Our target was the DUF4878 domain-containing protein from Flavobacterium.

Target sequence: MYFNLKKLLLIFVFILSFYSCSNQKVNEKAEAEKDFSLLKIEFFFSEAKQLNRIYDKVECYATGENGDVSMISTIPKNNWEYFMIDVKMKTAWNSKADNVTLTAEVEDTGVYVQFIFKYINSKWQLIKIIDSST

Starting minibinder: SLVEKEFEVIDEAGEKLDEFREKLREKAEELGGEDAEKLTKKEQQEFGDKLLDDLDDKLAKLRQ

Backbone model:
Amino acid sequence: MYFNLKKLLLIFVFILSFYSCSNQKVNEKAEAEKDFSLLKIEFFFSEAKQLNRIYDKVECYATGENGDVSMISTIPKNNWEYFMIDVKMKTAWNSKADNVTLTAEVEDTGVYVQFIFKYINSKWQLIKIIDSST
Amino acid sequence: SLVEKEFEVIDEAGEKLDEFREKLREKAEELGGEDAEKLTKKEQQEFGDKLLDDLDDKLAKLRQ
Repeated sequence: MYFNLKKLLLIFVFILSFYSCSNQKVNEKAEAEKDFSLLKIEFFFSEAKQLNRIYDKVECYATGENGDVSMISTIPKNNWEYFMIDVKMKTAWNSKADNVTLTAEVEDTGVYVQFIFKYINSKWQLIKIIDSST
Repeated sequence: SLVEKEFEVIDEAGEKLDEFREKLREKAEELGGEDAEKLTKKEQQEFGDKLLDDLDDKLAKLRQ
């Protein structure tokens, strides 16, 4: 009985790839959910924790009167200034697919800002701000 | 499980934060003006430091 090492190796690699891929996806989802729970507590209540969640650069957009959204600046991580949320701001976190969005608004002032996070290197990091204040 | 215990610790911290924010909002409405903004900013920073240090410690102990 001849044993074909090449075929056995291919089957072994295929099985390992299946298990590795499946386990990686489950771990990533659970870790991302846990990190989202931490993000919600950390981001606006610690300068150090906020800075650790700023991506290499943050793209800033503004919404015009006609609803058009355009980029107005970028902020490199090393120029980031700590932003403490005002107690008057009402916040809502929304998690969809690969993005987490924090919507912050102040009633009766027209202040409306969205903070958009992406899961990068096992951590939710701020990549974009959309200012739609009026 | 460890994951379940981690979520419980994190969720408890989130509840404390929600309570703090509501009380702080009430205080800001009573004080009003620039004094409210300055005081609540300081209290928020102090609370955040303590809450997050405690959370980090609890999570580290779970993972021993």

Every structure and outcome here reflects a model's prediction of the interface, not a laboratory measurement.

We began with L51→I in the binder's second helix, which was predicted to be damaging. The leucine had only grazed target I41, and isoleucine found no steady partner. Elsewhere, the binder lost its L24 contact with target V87, its L52 contact with target S46, and the hydrogen bond from Q44 to the target's I85 backbone. Branching near the backbone may have shifted the helices. The starting sequence remained our working design.

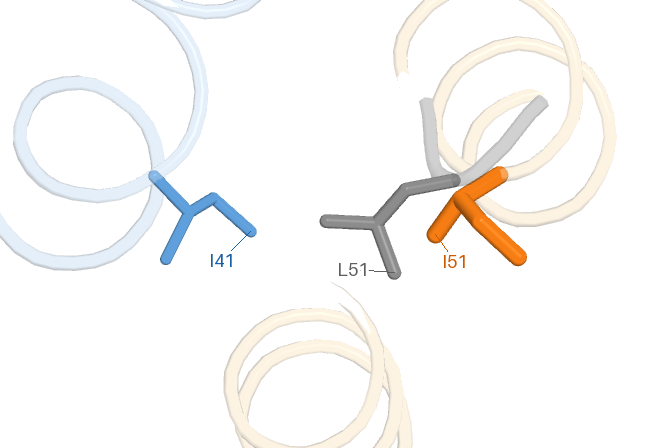
Binder L51→I beside target I41, with the old side chain in gray, the new one in orange and the target in blue. Throughout, dashed lines are the polar contacts of just the one model drawn; the description keeps to bonds found in a majority of the models.

R21→Q, in the first helix, was predicted to be tolerated. Glutamine still lay against target F45 but gave up arginine's hydrogen bond to the target's M89 backbone, suggesting that this bond mattered little. With nothing gained, the mutation was not kept.

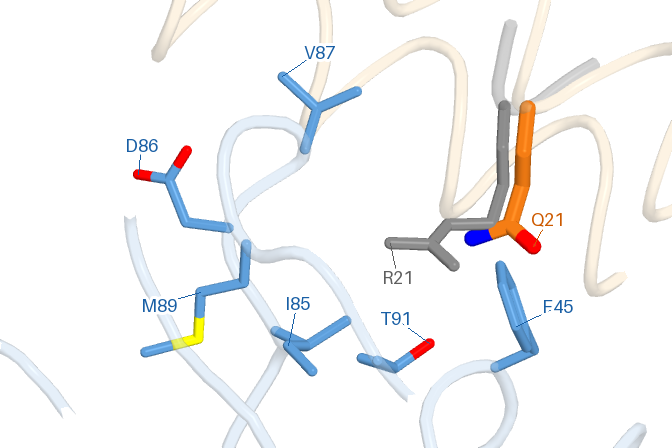
Binder R21→Q with target F45, I85, D86, V87, M89 and T91.

The next mutant combined L24→E with G48→K, one in each helix, and was predicted to be severely damaging. Binder L24 had rested on target V87, while G48 had brushed target F45. Afterwards, the binder could not be placed reliably at all. Charged side chains may have been unwelcome on this hydrophobic surface, and lysine may have lacked room, but neither mutation could be blamed individually.

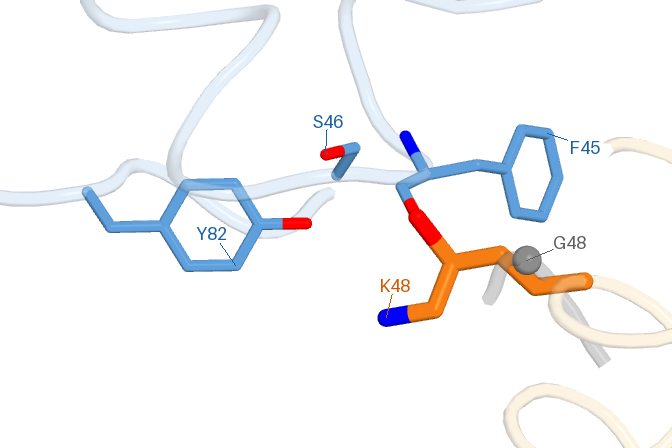
Binder G48→K with target F45, S46 and Y82.

For E6→L in the first helix with L52→V in the second, the prediction was again severely damaging. Binder position 6 lost its salt bridge to target K34 and scarcely reached that residue. Binder L52 had spanned target I41, E42, F45 and S46, whereas the shorter valine met only S46 and K49. The cost could have come from the lost charge pair, the lost hydrophobic packing, or both.

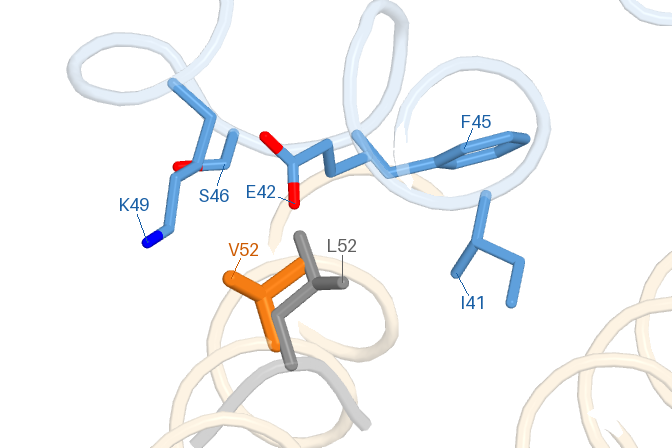
Binder L52→V with target I41, E42, F45, S46 and K49.

Back in the first helix, R21→W was predicted to be advantageous. Tryptophan gave up the bond to target M89, kept target F45, and spread onto the target's loop at I85, D86 and V87. Binder Q44 also moved its hydrogen bond from the backbone of target I85 to that of F44. Since glutamine had made little difference, the gain probably came from the broad ring covering more surface. This mutant became the working design.

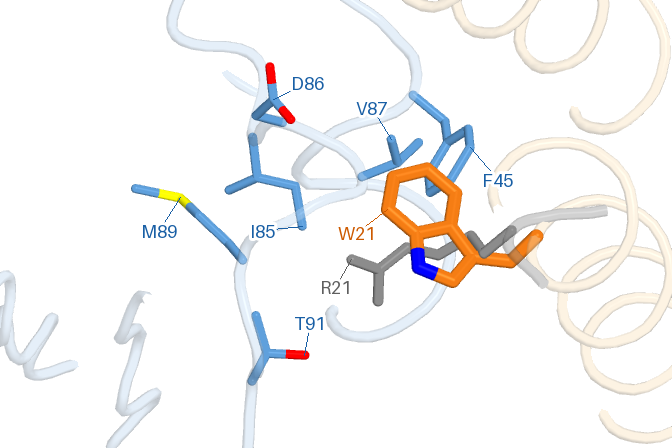
Binder R21→W with target F45, I85, D86, V87, M89 and T91.

Together, E37→K and L51→I in the second helix were predicted to be strongly damaging. Lysine removed a negative charge near target D86, but hardly touched that aspartate. Isoleucine again had no stable contact, and binder L24 and L52 again lost target V87 and S46, respectively. That repetition pointed to L51→I as part of the problem, leaving the effect of E37→K unresolved.

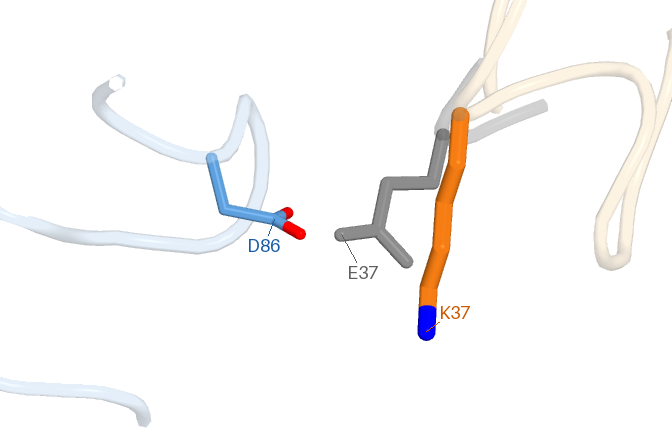
Binder E37→K beside target D86.

Q45→I, also in the second helix, was predicted to be tolerated. In the working design, this glutamine only skimmed target M84, and isoleucine settled against it more fully. The added hydrophobic contact brought no clear benefit, so glutamine stayed.

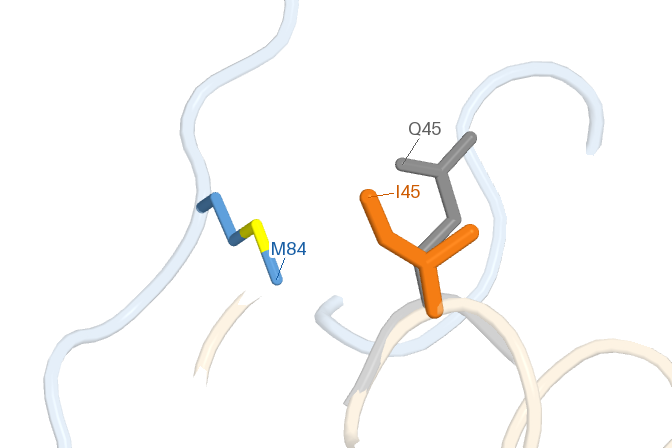
Binder Q45→I beside target M84.

Next door, Q44→E was predicted to be damaging. Glutamate preserved the packing against target F45 and M84 but lost the hydrogen bond to the target's F44 backbone. These side chains have nearly the same shape, yet only glutamine can donate a hydrogen bond to a backbone carbonyl, which likely explained the difference. Binder E6 also moved away from the like charge of target E31, without rescuing the mutant.

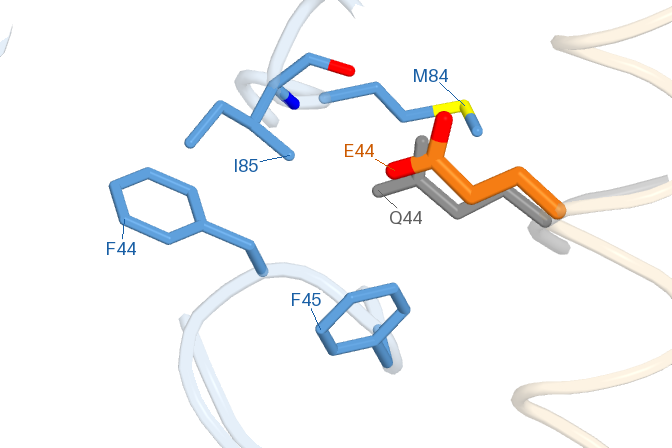
Binder Q44→E with target F44, F45, M84 and I85.

Then came L17→F in the first helix, a mutation predicted to be advantageous. Leucine had touched target I41 and F45, and phenylalanine added F44. Around it, binder W21 traded target I85 for F44, binder L51 reached target F45, and binder Q44 regained its bond to the target's I85 backbone. The larger ring apparently fitted the target's pair of phenylalanines better. F17 joined W21 in the working design.

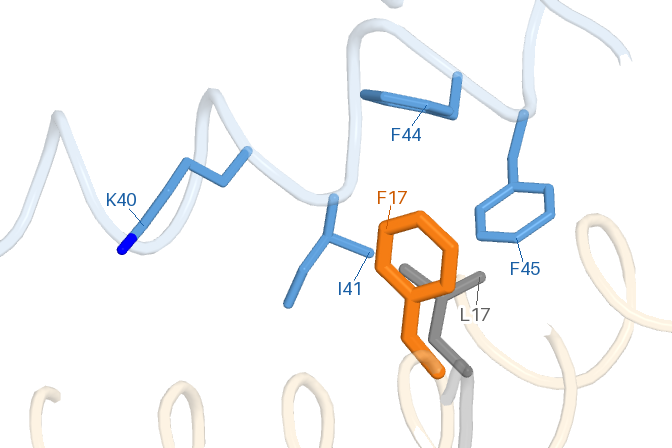
Binder L17→F with target K40, I41, F44 and F45.

A mutant carrying E6→D and D49→G was predicted to be damaging. Aspartate at binder position 6 retained both the packing and the salt bridge with target K34, while position 49 lost only a faint contact with target F45. The contacts explained little here. Both new residues favor helices less than those they replaced, so the cost may have lain in the binder's fold.

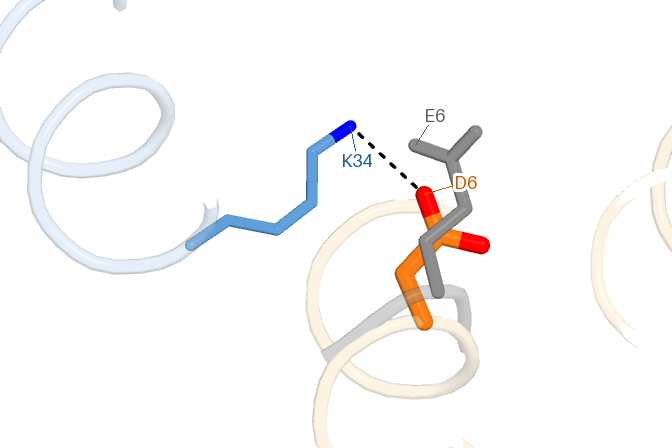
Binder E6→D beside target K34.

The prediction for I10→L, in the first helix, was also damaging. Both isomers sat against target K34, S37 and L38, although binder L52 shifted from target S46 to K49. Perhaps isoleucine's shape suited this spot better, but the contacts gave no clear reason.

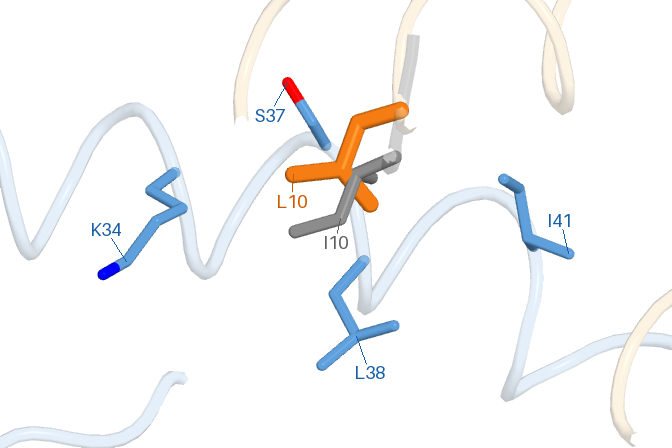
Binder I10→L with target K34, S37, L38 and I41.

Farther along that helix, the opposite swap, L24→I, was predicted to be severely damaging. Contact with target V87 survived, but binder L51 came off target F45, and binder L52 again slid from target S46 to K49. One possible reading was that leucine helped position the second helix, so that simply remaining hydrophobic was not enough.

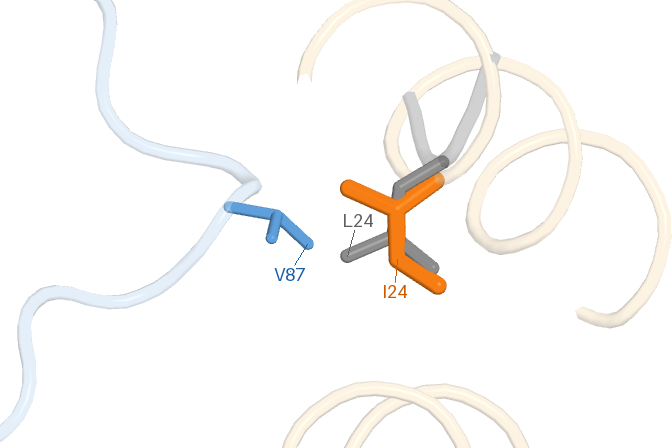
Binder L24→I beside target V87.

F7→K and R25→K, toward opposite ends of the first helix, were jointly predicted to be advantageous. Each lysine kept its predecessor's partners: target E33 and K34 for position 7, and target V87 for position 25. Binder V3 gained target E31 and K34, and binder D11 formed a hydrogen bond to target S37, while binder L52 lost target E42 and S46. Lysine may have suited the acidic target E33 better than phenylalanine did, though neither mutation was tested alone. Both entered the working design.

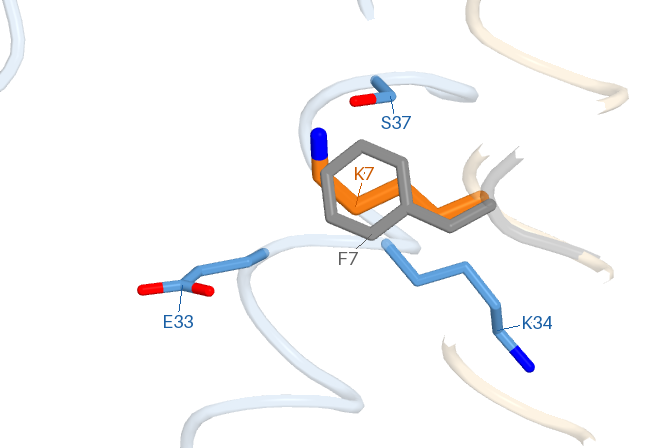
Binder F7→K with target E33, K34 and S37.

Removing one of those side chains, with K25→G, was predicted to be tolerated. Glycine hardly reached target V87, where lysine had packed, so that contact seemed dispensable. The working design kept its lysine.

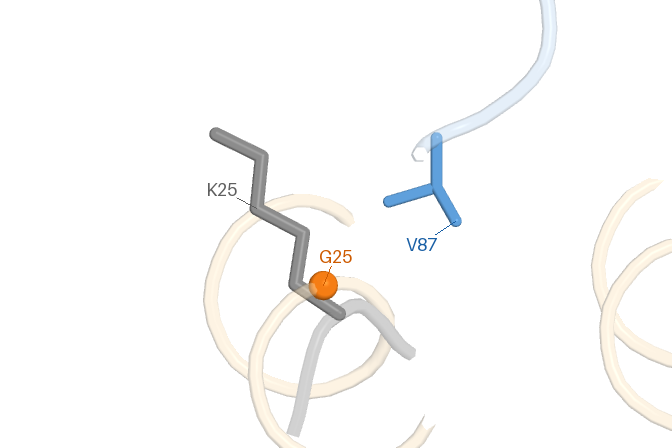
Binder K25→G beside target V87.

Near the binder's amino terminus, V3→L was likewise predicted to be tolerated. Leucine held on to target A30 and E31 but lost K34, and binder E6 stopped packing against that lysine too. These contacts appeared to allow some variation, and valine was retained.

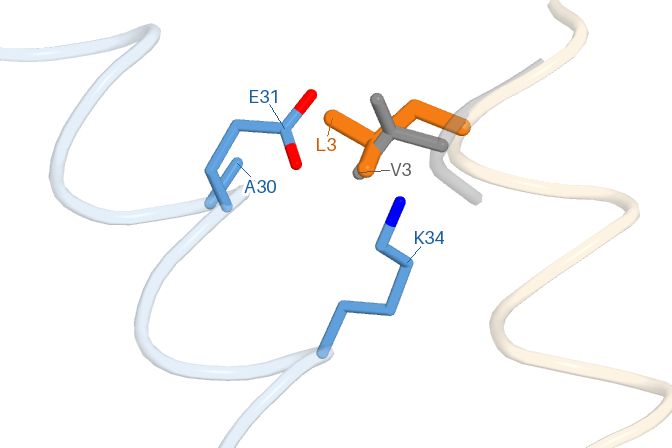
Binder V3→L with target A30, E31 and K34.

E6→Q was predicted to be tolerated as well. Glutamine stayed against target K34 and replaced the salt bridge with a hydrogen bond, suggesting that a polar group of the same reach could stand in for the charge. The working design was unchanged.

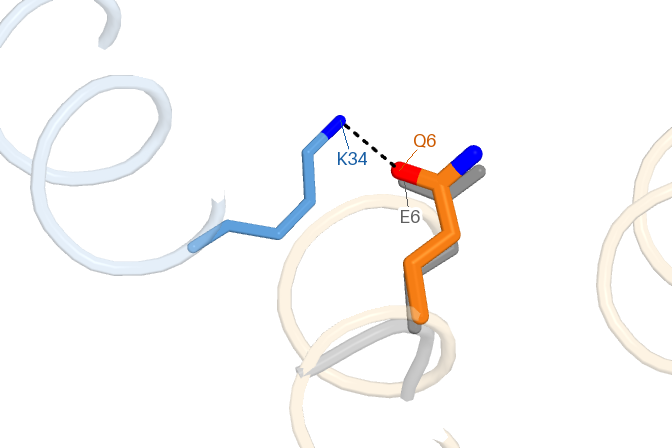
Binder E6→Q beside target K34.

The best design overall therefore carried F7→K, L17→F, R21→W and R25→K. It was predicted to be far better than the start, with a confidently modelled interface.

Final minibinder: SLVEKEKEVIDEAGEKFDEFWEKLKEKAEELGGEDAEKLTKKEQQEFGDKLLDDLDDKLAKLRQ

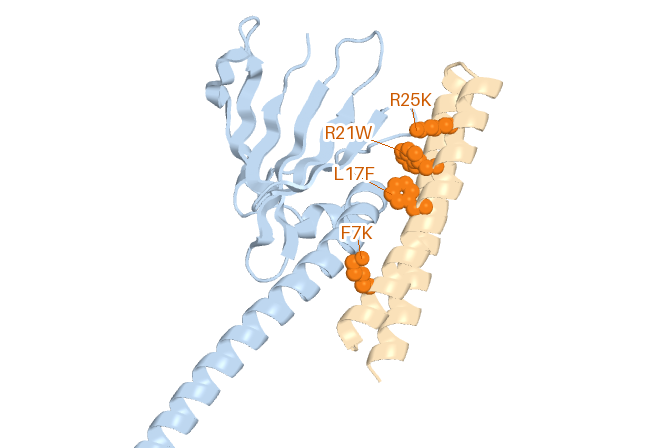
The whole final complex, with the target in pale blue, the binder in pale orange and the side chains that differ from the start as orange spheres.

So what did this target want from a binder? The predictions favored aromatic side chains at binder positions 17 and 21, covering target I41, F44 and F45 and reaching the loop at V87. Binder F47, L51 and L52 completed the packing around target F45. The predictions also preferred isoleucine at binder position 10, leucine at 24 and 51, and glutamine at 44, where it could hydrogen bond to the target's backbone.

Around that center, the favored design was polar. Binder E6 paired with target K34, where glutamine served about equally well, and binder K7, which arrived together with K25, lay against target E33. Binder D11, K41 and D56 met target S37, D86 and K49, respectively, although they were never varied. Binder positions 3, 25 and 45 accepted the substitutions tried.

The predictions argued against exchanging leucine and isoleucine at binder positions 10, 24 and 51, and against glutamate at 44. With less certainty, because the mutations came in pairs, they also argued against charges at 24 and 48, shorter side chains at 49 and 52, and leucine or aspartate at 6.